Fitting an antibody to an acidic patch on a SprT-like protein

How does a binder grip a surface where acidic side chains and exposed backbone lie among a few nonpolar ones? Polar groups give up water on binding and need new partners, while nonpolar ones need a close fit. This is the problem posed by a site on the SprT-like domain-containing protein of Bradyrhizobium elkanii.

Target sequence: MILPLNAEVLARTYDYLCELPPFSKYNLPPSEDIKFTVIRSRKVFGRYFIDGGVHHIEISRANVGSHIVLLSTMSHEILHLHLEEVGACDMHGPVFQKFADRICKIHGFDRLTF

Starting antibody Fv: VH: EVKLLESGPGLVQPSQTLSLTCTVSGFSLTSYNVSWVRQPPGKGLEWIAAIWHDGNTYYNSALKSRLSINRDTSKSQVFLKMNSLQTEDTAIYFCTRLLNPWRPSYWGPGTMVTVSS VL: DIQMTQSPPSLSASLGDKVTITCQASQDISNKLAWYQQKPGKAPRQLIRYASYHMLGTPSRFSGSGSGRDFSFSISNVASEDIASYYCLQYNSKPTFGAGTKLEIK

Co-folded model of the target and the binder:
């Protein structure tokens, strides 16, 4: 695998996605306001959570082995971040699912694994 | 389902100590920062104090000598004390949850405190 | 602490007008500025974060701009439901609100 994952790569992946629809319309925070961490979990591809009022995005190097999986996983976590930023977080509820449909349609992600 | 709810005495006398409680649900106090904002009747909003997810405290510099903020994380409660009350401390007191990390993102409905003889 | 100077303290507008409110910070706060709307008897509602970013459900006729020390908030096509007080808040450090602007419809 030629995809070396570290916090800087995650931040640049986030920045890249922020330039693309629909994320470019979400008014997402700058990457310096977000904590990116590479983890080794085999149970999850990525995680999103708040700690100390700061957004955290974790991506598993154990499960993320290609650029398309990285982009899909990061997009999923960005959606959680977006909904938290605007006060509409419902985990994987109807609001999340509606946005996920559009993201996957635009980027060609597999909606079933998203 | 994030909720913050303020409670307090309503009416207090000058020179006494105000004690307010913010009861939170839908999140952990060990993960989020919580603050208090007040608003005197007919006047603007004033941020007054915060307690961080790690227990550190922060205060409005003009009020710091009279303020104490604490919490009980097991009861999901944040407490504000203000000593030496004056009539100008009459206000609605709001509890807020912070993001980014200082921006109020969720608000309680507020509780009215009247300081009067 | 950072001081926020908000002006004007009040505005009277006709339906359909464009109105502008300004906030000036006593030091550079980058883009860490939010705008809140407050109707009587209610907690404030956040409209804008990061100086120009809309919260979910903020009408497109509301806009914010600025960075550093100088910030503006505008309402185009003012409607009757816009009657409220508006506050800026810096959140680059311990938060500070502007004094507020009361909008009335004449």

HC and LC mark the binder's heavy and light chains, each numbered sequentially. All structures and binding effects here are model predictions, and experiments might show otherwise. Each trial modifies the running best, initially the starting design, and only improvements carry forward.

Does replacing LC Tyr53 with Gln, in CDR-L2, enhance affinity? No, predicted affinity is diminished. The tyrosine rests against target Asn27, and the variant has no reliable pose. A flexible glutamine may cover that loop residue less well.

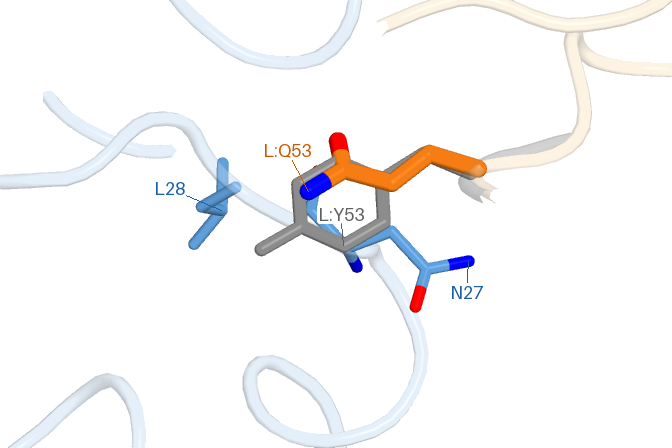
LC Tyr53 to Gln beside target Asn27 and Leu28, with the old side chain gray, the new one orange and target residues blue. In every panel, a dashed line is a polar contact in that particular model; only those that persist from model to model count as bonds in the text.

Where does a variant with HC His53 to Arg, HC Leu99 to Arg and LC Tyr50 to Lys land? Far below the running best in predicted binding. Beforehand, HC His53 touches target Gly52, and LC Tyr50 meets target Pro29, Pro30 and Asp33. HC Leu99, in CDR-H3, nestles among target Ile50, Gly53, His55, Glu84 and Glu85. No dependable pose remains, suggesting that positive charge cannot substitute for fit, even near acids.

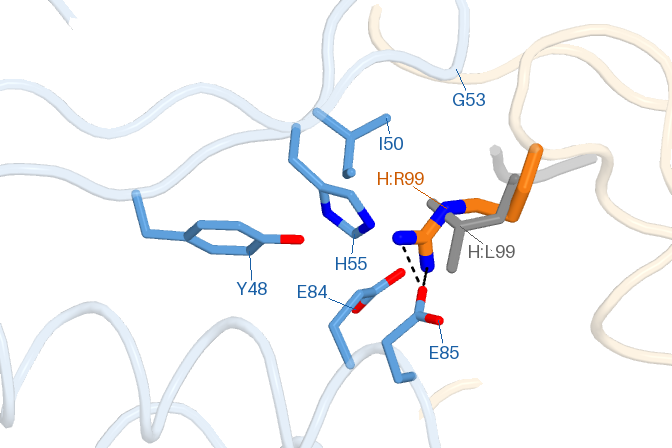
HC Leu99 to Arg among target Ile50, His55, Glu84 and Glu85.

What happens with HC Tyr32 to Ser, LC Tyr50 to Phe and LC Leu56 to Gln? Predicted binding decreases. These replacements remove, respectively, a ring against target Ile50, a hydrogen-bonding group for target Asp33 and a nonpolar partner for target Val86. Any of these could matter, and the new contacts are uncertain.

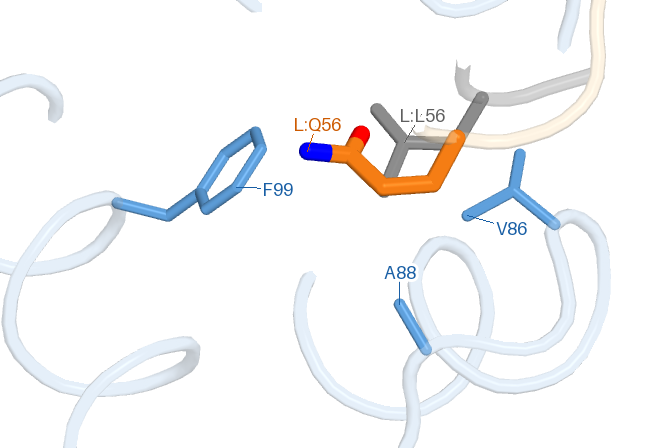
LC Leu56 to Gln near target Val86, Ala88 and Phe99.

Were the binder to carry HC His53 to Gln, in CDR-H2, how would it fare? Better, by prediction, and it becomes the running best. Histidine only leans on target Gly52, whereas glutamine also touches target Asp51 and hydrogen-bonds to it. The flexible amide probably reaches a partner that the ring misses.

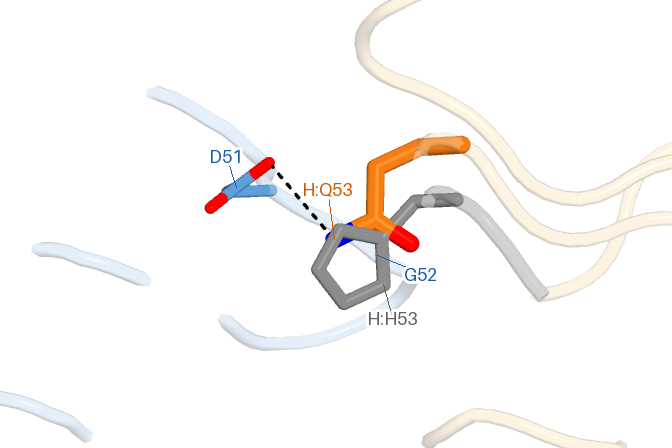
HC His53 to Gln beside target Asp51 and Gly52.

Does the binder gain or lose affinity with LC Tyr53 to Asp and LC Leu56 to Phe? It is predicted to lose affinity. The aspartate hydrogen-bonds to target Asn27, and the phenylalanine covers target Val86, Ala88 and Phe99, adding a backbone hydrogen bond to that valine. However, LC Tyr50 loses its contacts with target Pro29 and Asp33, which may outweigh these gains.

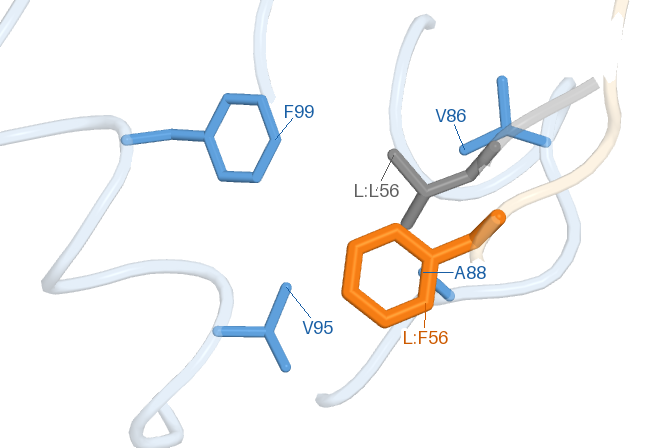
LC Leu56 to Phe with target Val86, Ala88, Val95 and Phe99.

Could you tell me whether LC Leu56 to Phe alone makes binding tighter or looser? Neither; modelled binding is about the same, so it is not kept. The larger residue reaches beyond target Val86 to Ala88 and again makes the backbone bond, for no clear benefit. This points to LC Asp53 as the liability in the previous trial, at least in that setting.

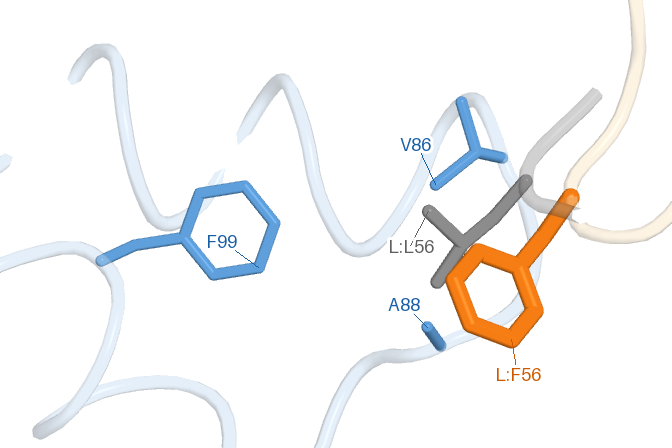
LC Leu56 to Phe near target Val86, Ala88 and Phe99.

Does HC Asn33 to Ile, in CDR-H1, enhance affinity? No, computed affinity is diminished. Isoleucine still touches target Gly52 but cannot reproduce asparagine's hydrogen bond to its backbone. The bond from HC Gln53 to target Asp51 also disappears. This turn of the target seems to need a polar partner.

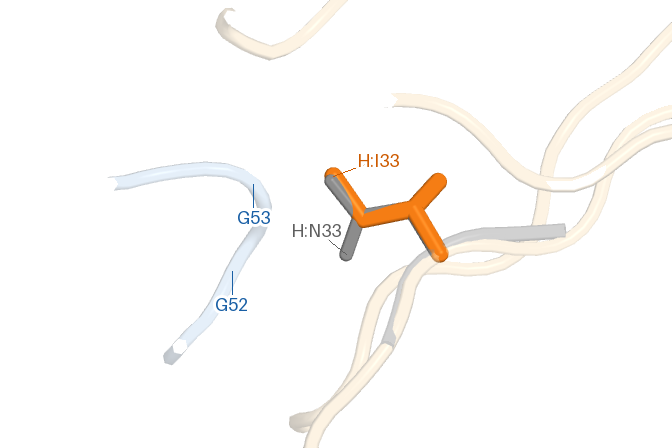
HC Asn33 to Ile beside target Gly52 and Gly53.

Where does reverting HC Gln53 to His, together with HC Asn100 to Gly, leave the design? Far below the running best in predicted binding. The reversion undoes an earlier gain. HC Asn100 hydrogen-bonds to target Glu85 and, backbone to backbone, to target Gly53. Glycine lacks the amide and may loosen CDR-H3, though no trustworthy pose shows this.

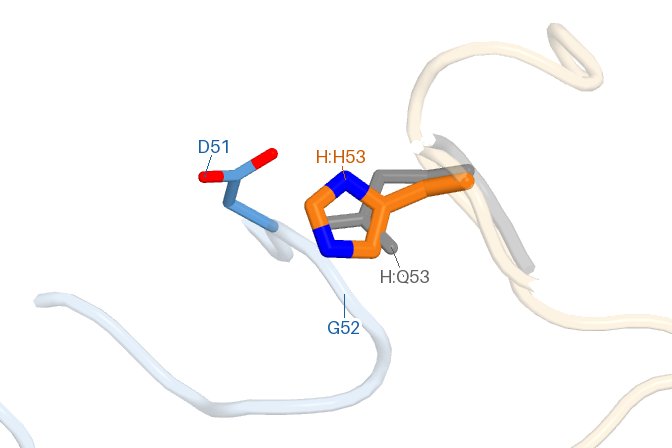
HC Gln53 to His near target Asp51 and Gly52.

What happens on introducing HC Ser31 to Val, in CDR-H1? Predicted binding drops sharply. The serine bonds to target Gly52 through its backbone, which valine also has, so that contact does not explain the loss. The variant cannot be placed reliably; branching close to the backbone may crowd the approach.

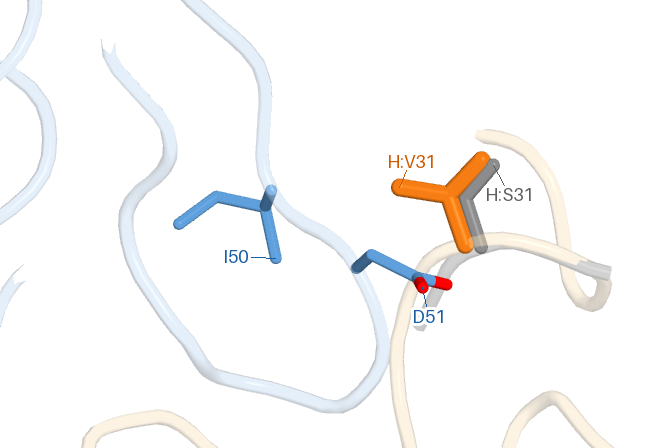
HC Ser31 to Val, laid onto the earlier design's pose, near target Ile50 and Asp51.

Were the binder to carry LC Arg49 to Asn, LC Tyr53 to Asp and LC Leu56 to Phe, how would it fare? It is expected to bind better, and all three carry forward. The framework arginine forms a salt bridge with target Glu85 and bonds to the backbone of target Tyr26 and Asn27. The shorter asparagine hydrogen-bonds to that glutamate, as now does LC Tyr50, which leaves target Pro29 and Asp33. LC Asp53 bonds to target Asn27 and LC Phe56 covers target Val86, Ala88 and Val95, while HC Gln53 loses its bond to target Asp51. Since the other two replacements do worse as a pair, LC Asn49 makes the difference in this combination, perhaps by making room for the tyrosine.

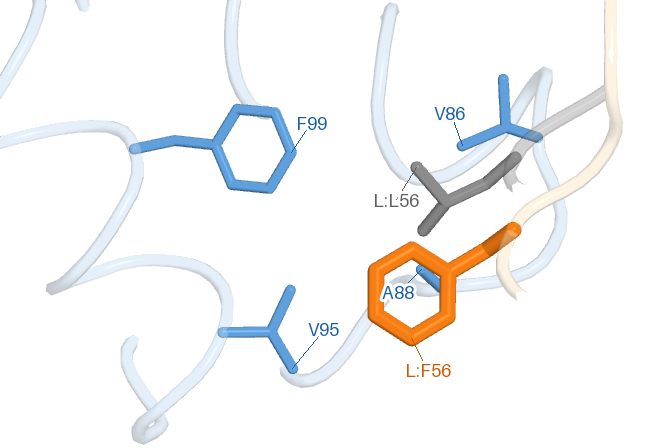
LC Leu56 to Phe among target Val86, Ala88, Val95 and Phe99.

Is affinity gained or lost with HC Ser31 to Gln and LC Asp53 to Ser? It is gained in the model, giving a new running best. Glutamine keeps the backbone bond to target Gly52 and adds a hydrogen bond to the backbone of target Ile50. Serine keeps the bond to target Asn27 while removing a negative charge near an acidic surface. Either or both may be responsible.

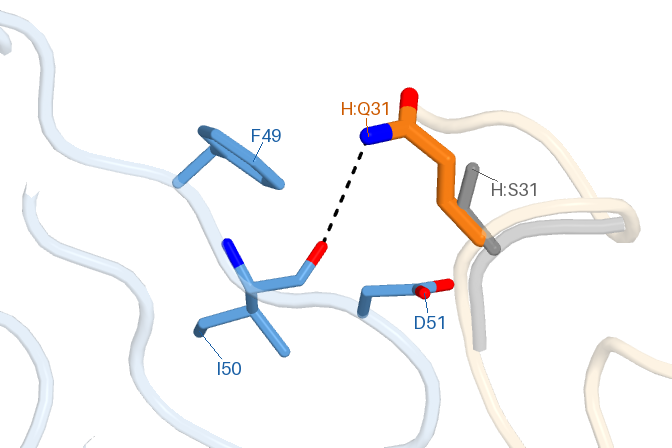
HC Ser31 to Gln beside target Phe49, Ile50 and Asp51.

Would HC Leu99 to Arg, HC Pro101 to Ser and LC Ser53 to Thr make binding tighter or looser? Much looser, according to the prediction. A charge replaces the well-surrounded leucine, the rigid proline against target Gly53 goes, and the partner of target Asn27 gains a methyl group. No convincing pose emerges. Disruption of CDR-H3 is a plausible cause, but it is not isolated.

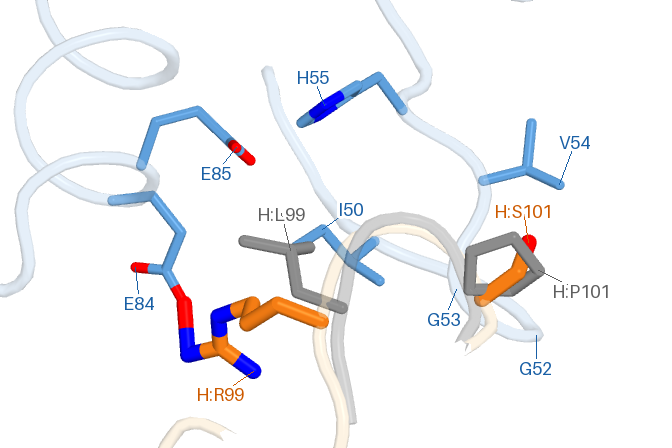
HC Leu99 to Arg and HC Pro101 to Ser near target Ile50, Gly53, His55, Glu84 and Glu85.

Do HC Tyr32 to Lys, HC Pro101 to Ala and LC Tyr50 to Leu enhance affinity? No, predicted affinity is greatly diminished. The original rings lie against target Ile50, Gly53 and Glu85, respectively, and leucine cannot supply tyrosine's hydrogen bond to the glutamate. With the new pose unresolved, lost fit and lost bonding both remain possible causes.

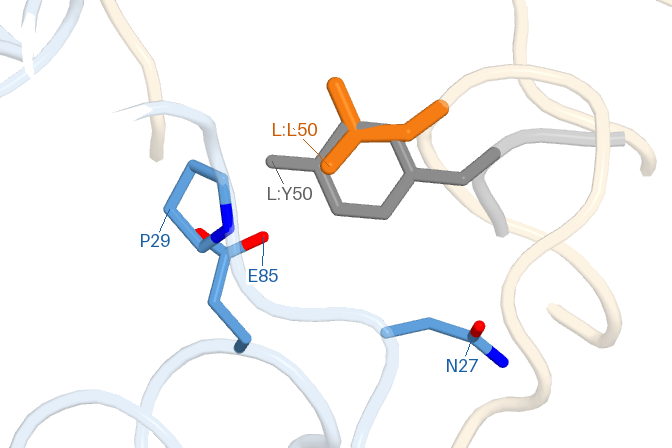
LC Tyr50 to Leu near target Asn27, Pro29 and Glu85.

Where does a variant with HC Leu99 to Met and HC Asn100 to Ala land? Far below the running best in modelled binding. Of leucine's neighbors, methionine retains only target Ile50. Alanine keeps the backbone bond to target Gly53 but loses the bond to target Glu85. HC Arg103 also loses its bond to that glutamate's backbone, and rearranged LC contacts apparently fail to compensate.

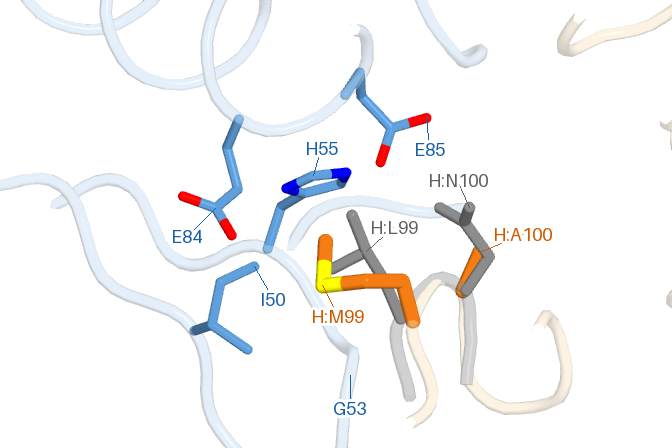
HC Leu99 to Met and HC Asn100 to Ala among target Ile50, Gly53, His55, Glu84 and Glu85.

What happens with HC Tyr106 to Ser, at the end of CDR-H3? Computed binding falls steeply. Tyrosine only grazes target Glu84 and serine makes no lasting contact, so direct interactions explain little. Among other shifts, HC Leu99 loses touch with target His55, suggesting that the ring helps hold the loop in shape.

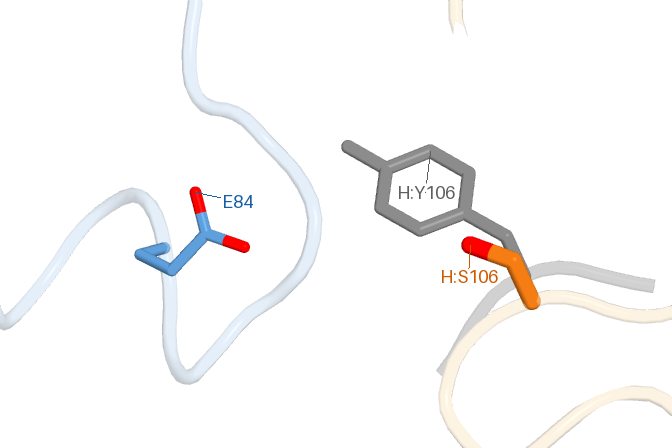
HC Tyr106 to Ser near target Glu84.

Were the binder to carry HC Leu99 to Tyr and LC Ser53 to Asp, how would it fare? Far worse, by prediction, and without a credible pose. Tyrosine may be too bulky for leucine's place between the target's strands and helix. The aspartate also restores a charge beside target Asn27, so the blame cannot be separated.

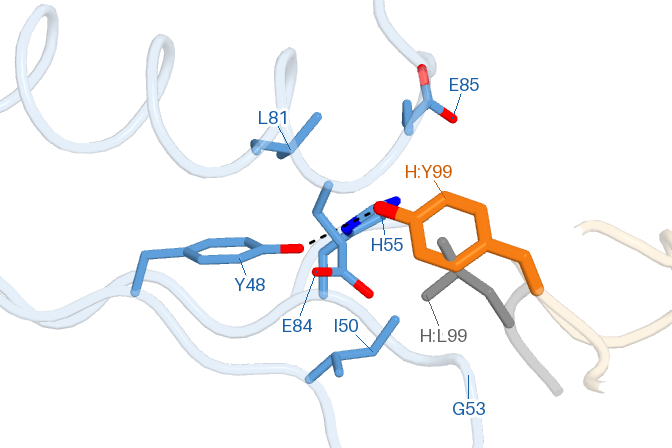
HC Leu99 to Tyr among target Ile50, His55, Leu81, Glu84 and Glu85.

Which design is best overall? It carries HC Ser31 to Gln, HC His53 to Gln, LC Arg49 to Asn, LC Tyr53 to Ser and LC Leu56 to Phe. It is predicted to bind far better than the start, with a confidently modelled interface.

Final sequence: VH: EVKLLESGPGLVQPSQTLSLTCTVSGFSLTQYNVSWVRQPPGKGLEWIAAIWQDGNTYYNSALKSRLSINRDTSKSQVFLKMNSLQTEDTAIYFCTRLLNPWRPSYWGPGTMVTVSS VL: DIQMTQSPPSLSASLGDKVTITCQASQDISNKLAWYQQKPGKAPRQLINYASSHMFGTPSRFSGSGSGRDFSFSISNVASEDIASYYCLQYNSKPTFGAGTKLEIK

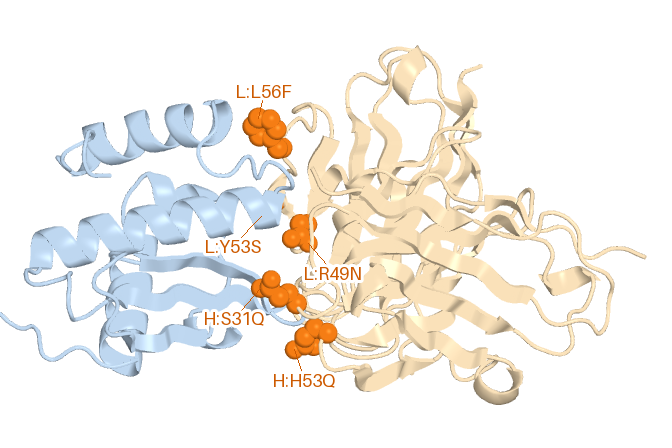
The final complex, with the target pale blue, the binder pale orange and side chains that differ from the start as orange spheres.

What does this target want from a binder? The predictions favor an intact CDR-H3: HC Leu99 fitted between strands and helix, HC Asn100 and Pro101 against target Gly53, HC Arg97 paired with target Glu84, and HC Tyr106 as a likely support. Along target Ile50 to Gly52, they favor neutral amides at HC 31, 33 and 53, beside the ring of HC Tyr32.

On the LC, they favor the combination of Asn49, Tyr50 bonding to target Glu85, a small neutral polar residue at 53 facing target Asn27, and a nonpolar residue at 56 over target Val86. They disfavor branched nonpolar residues at HC 31 and 33, and combinations that replace HC Leu99 or Asn100, strip away contacting rings or trade close fit for positive charge.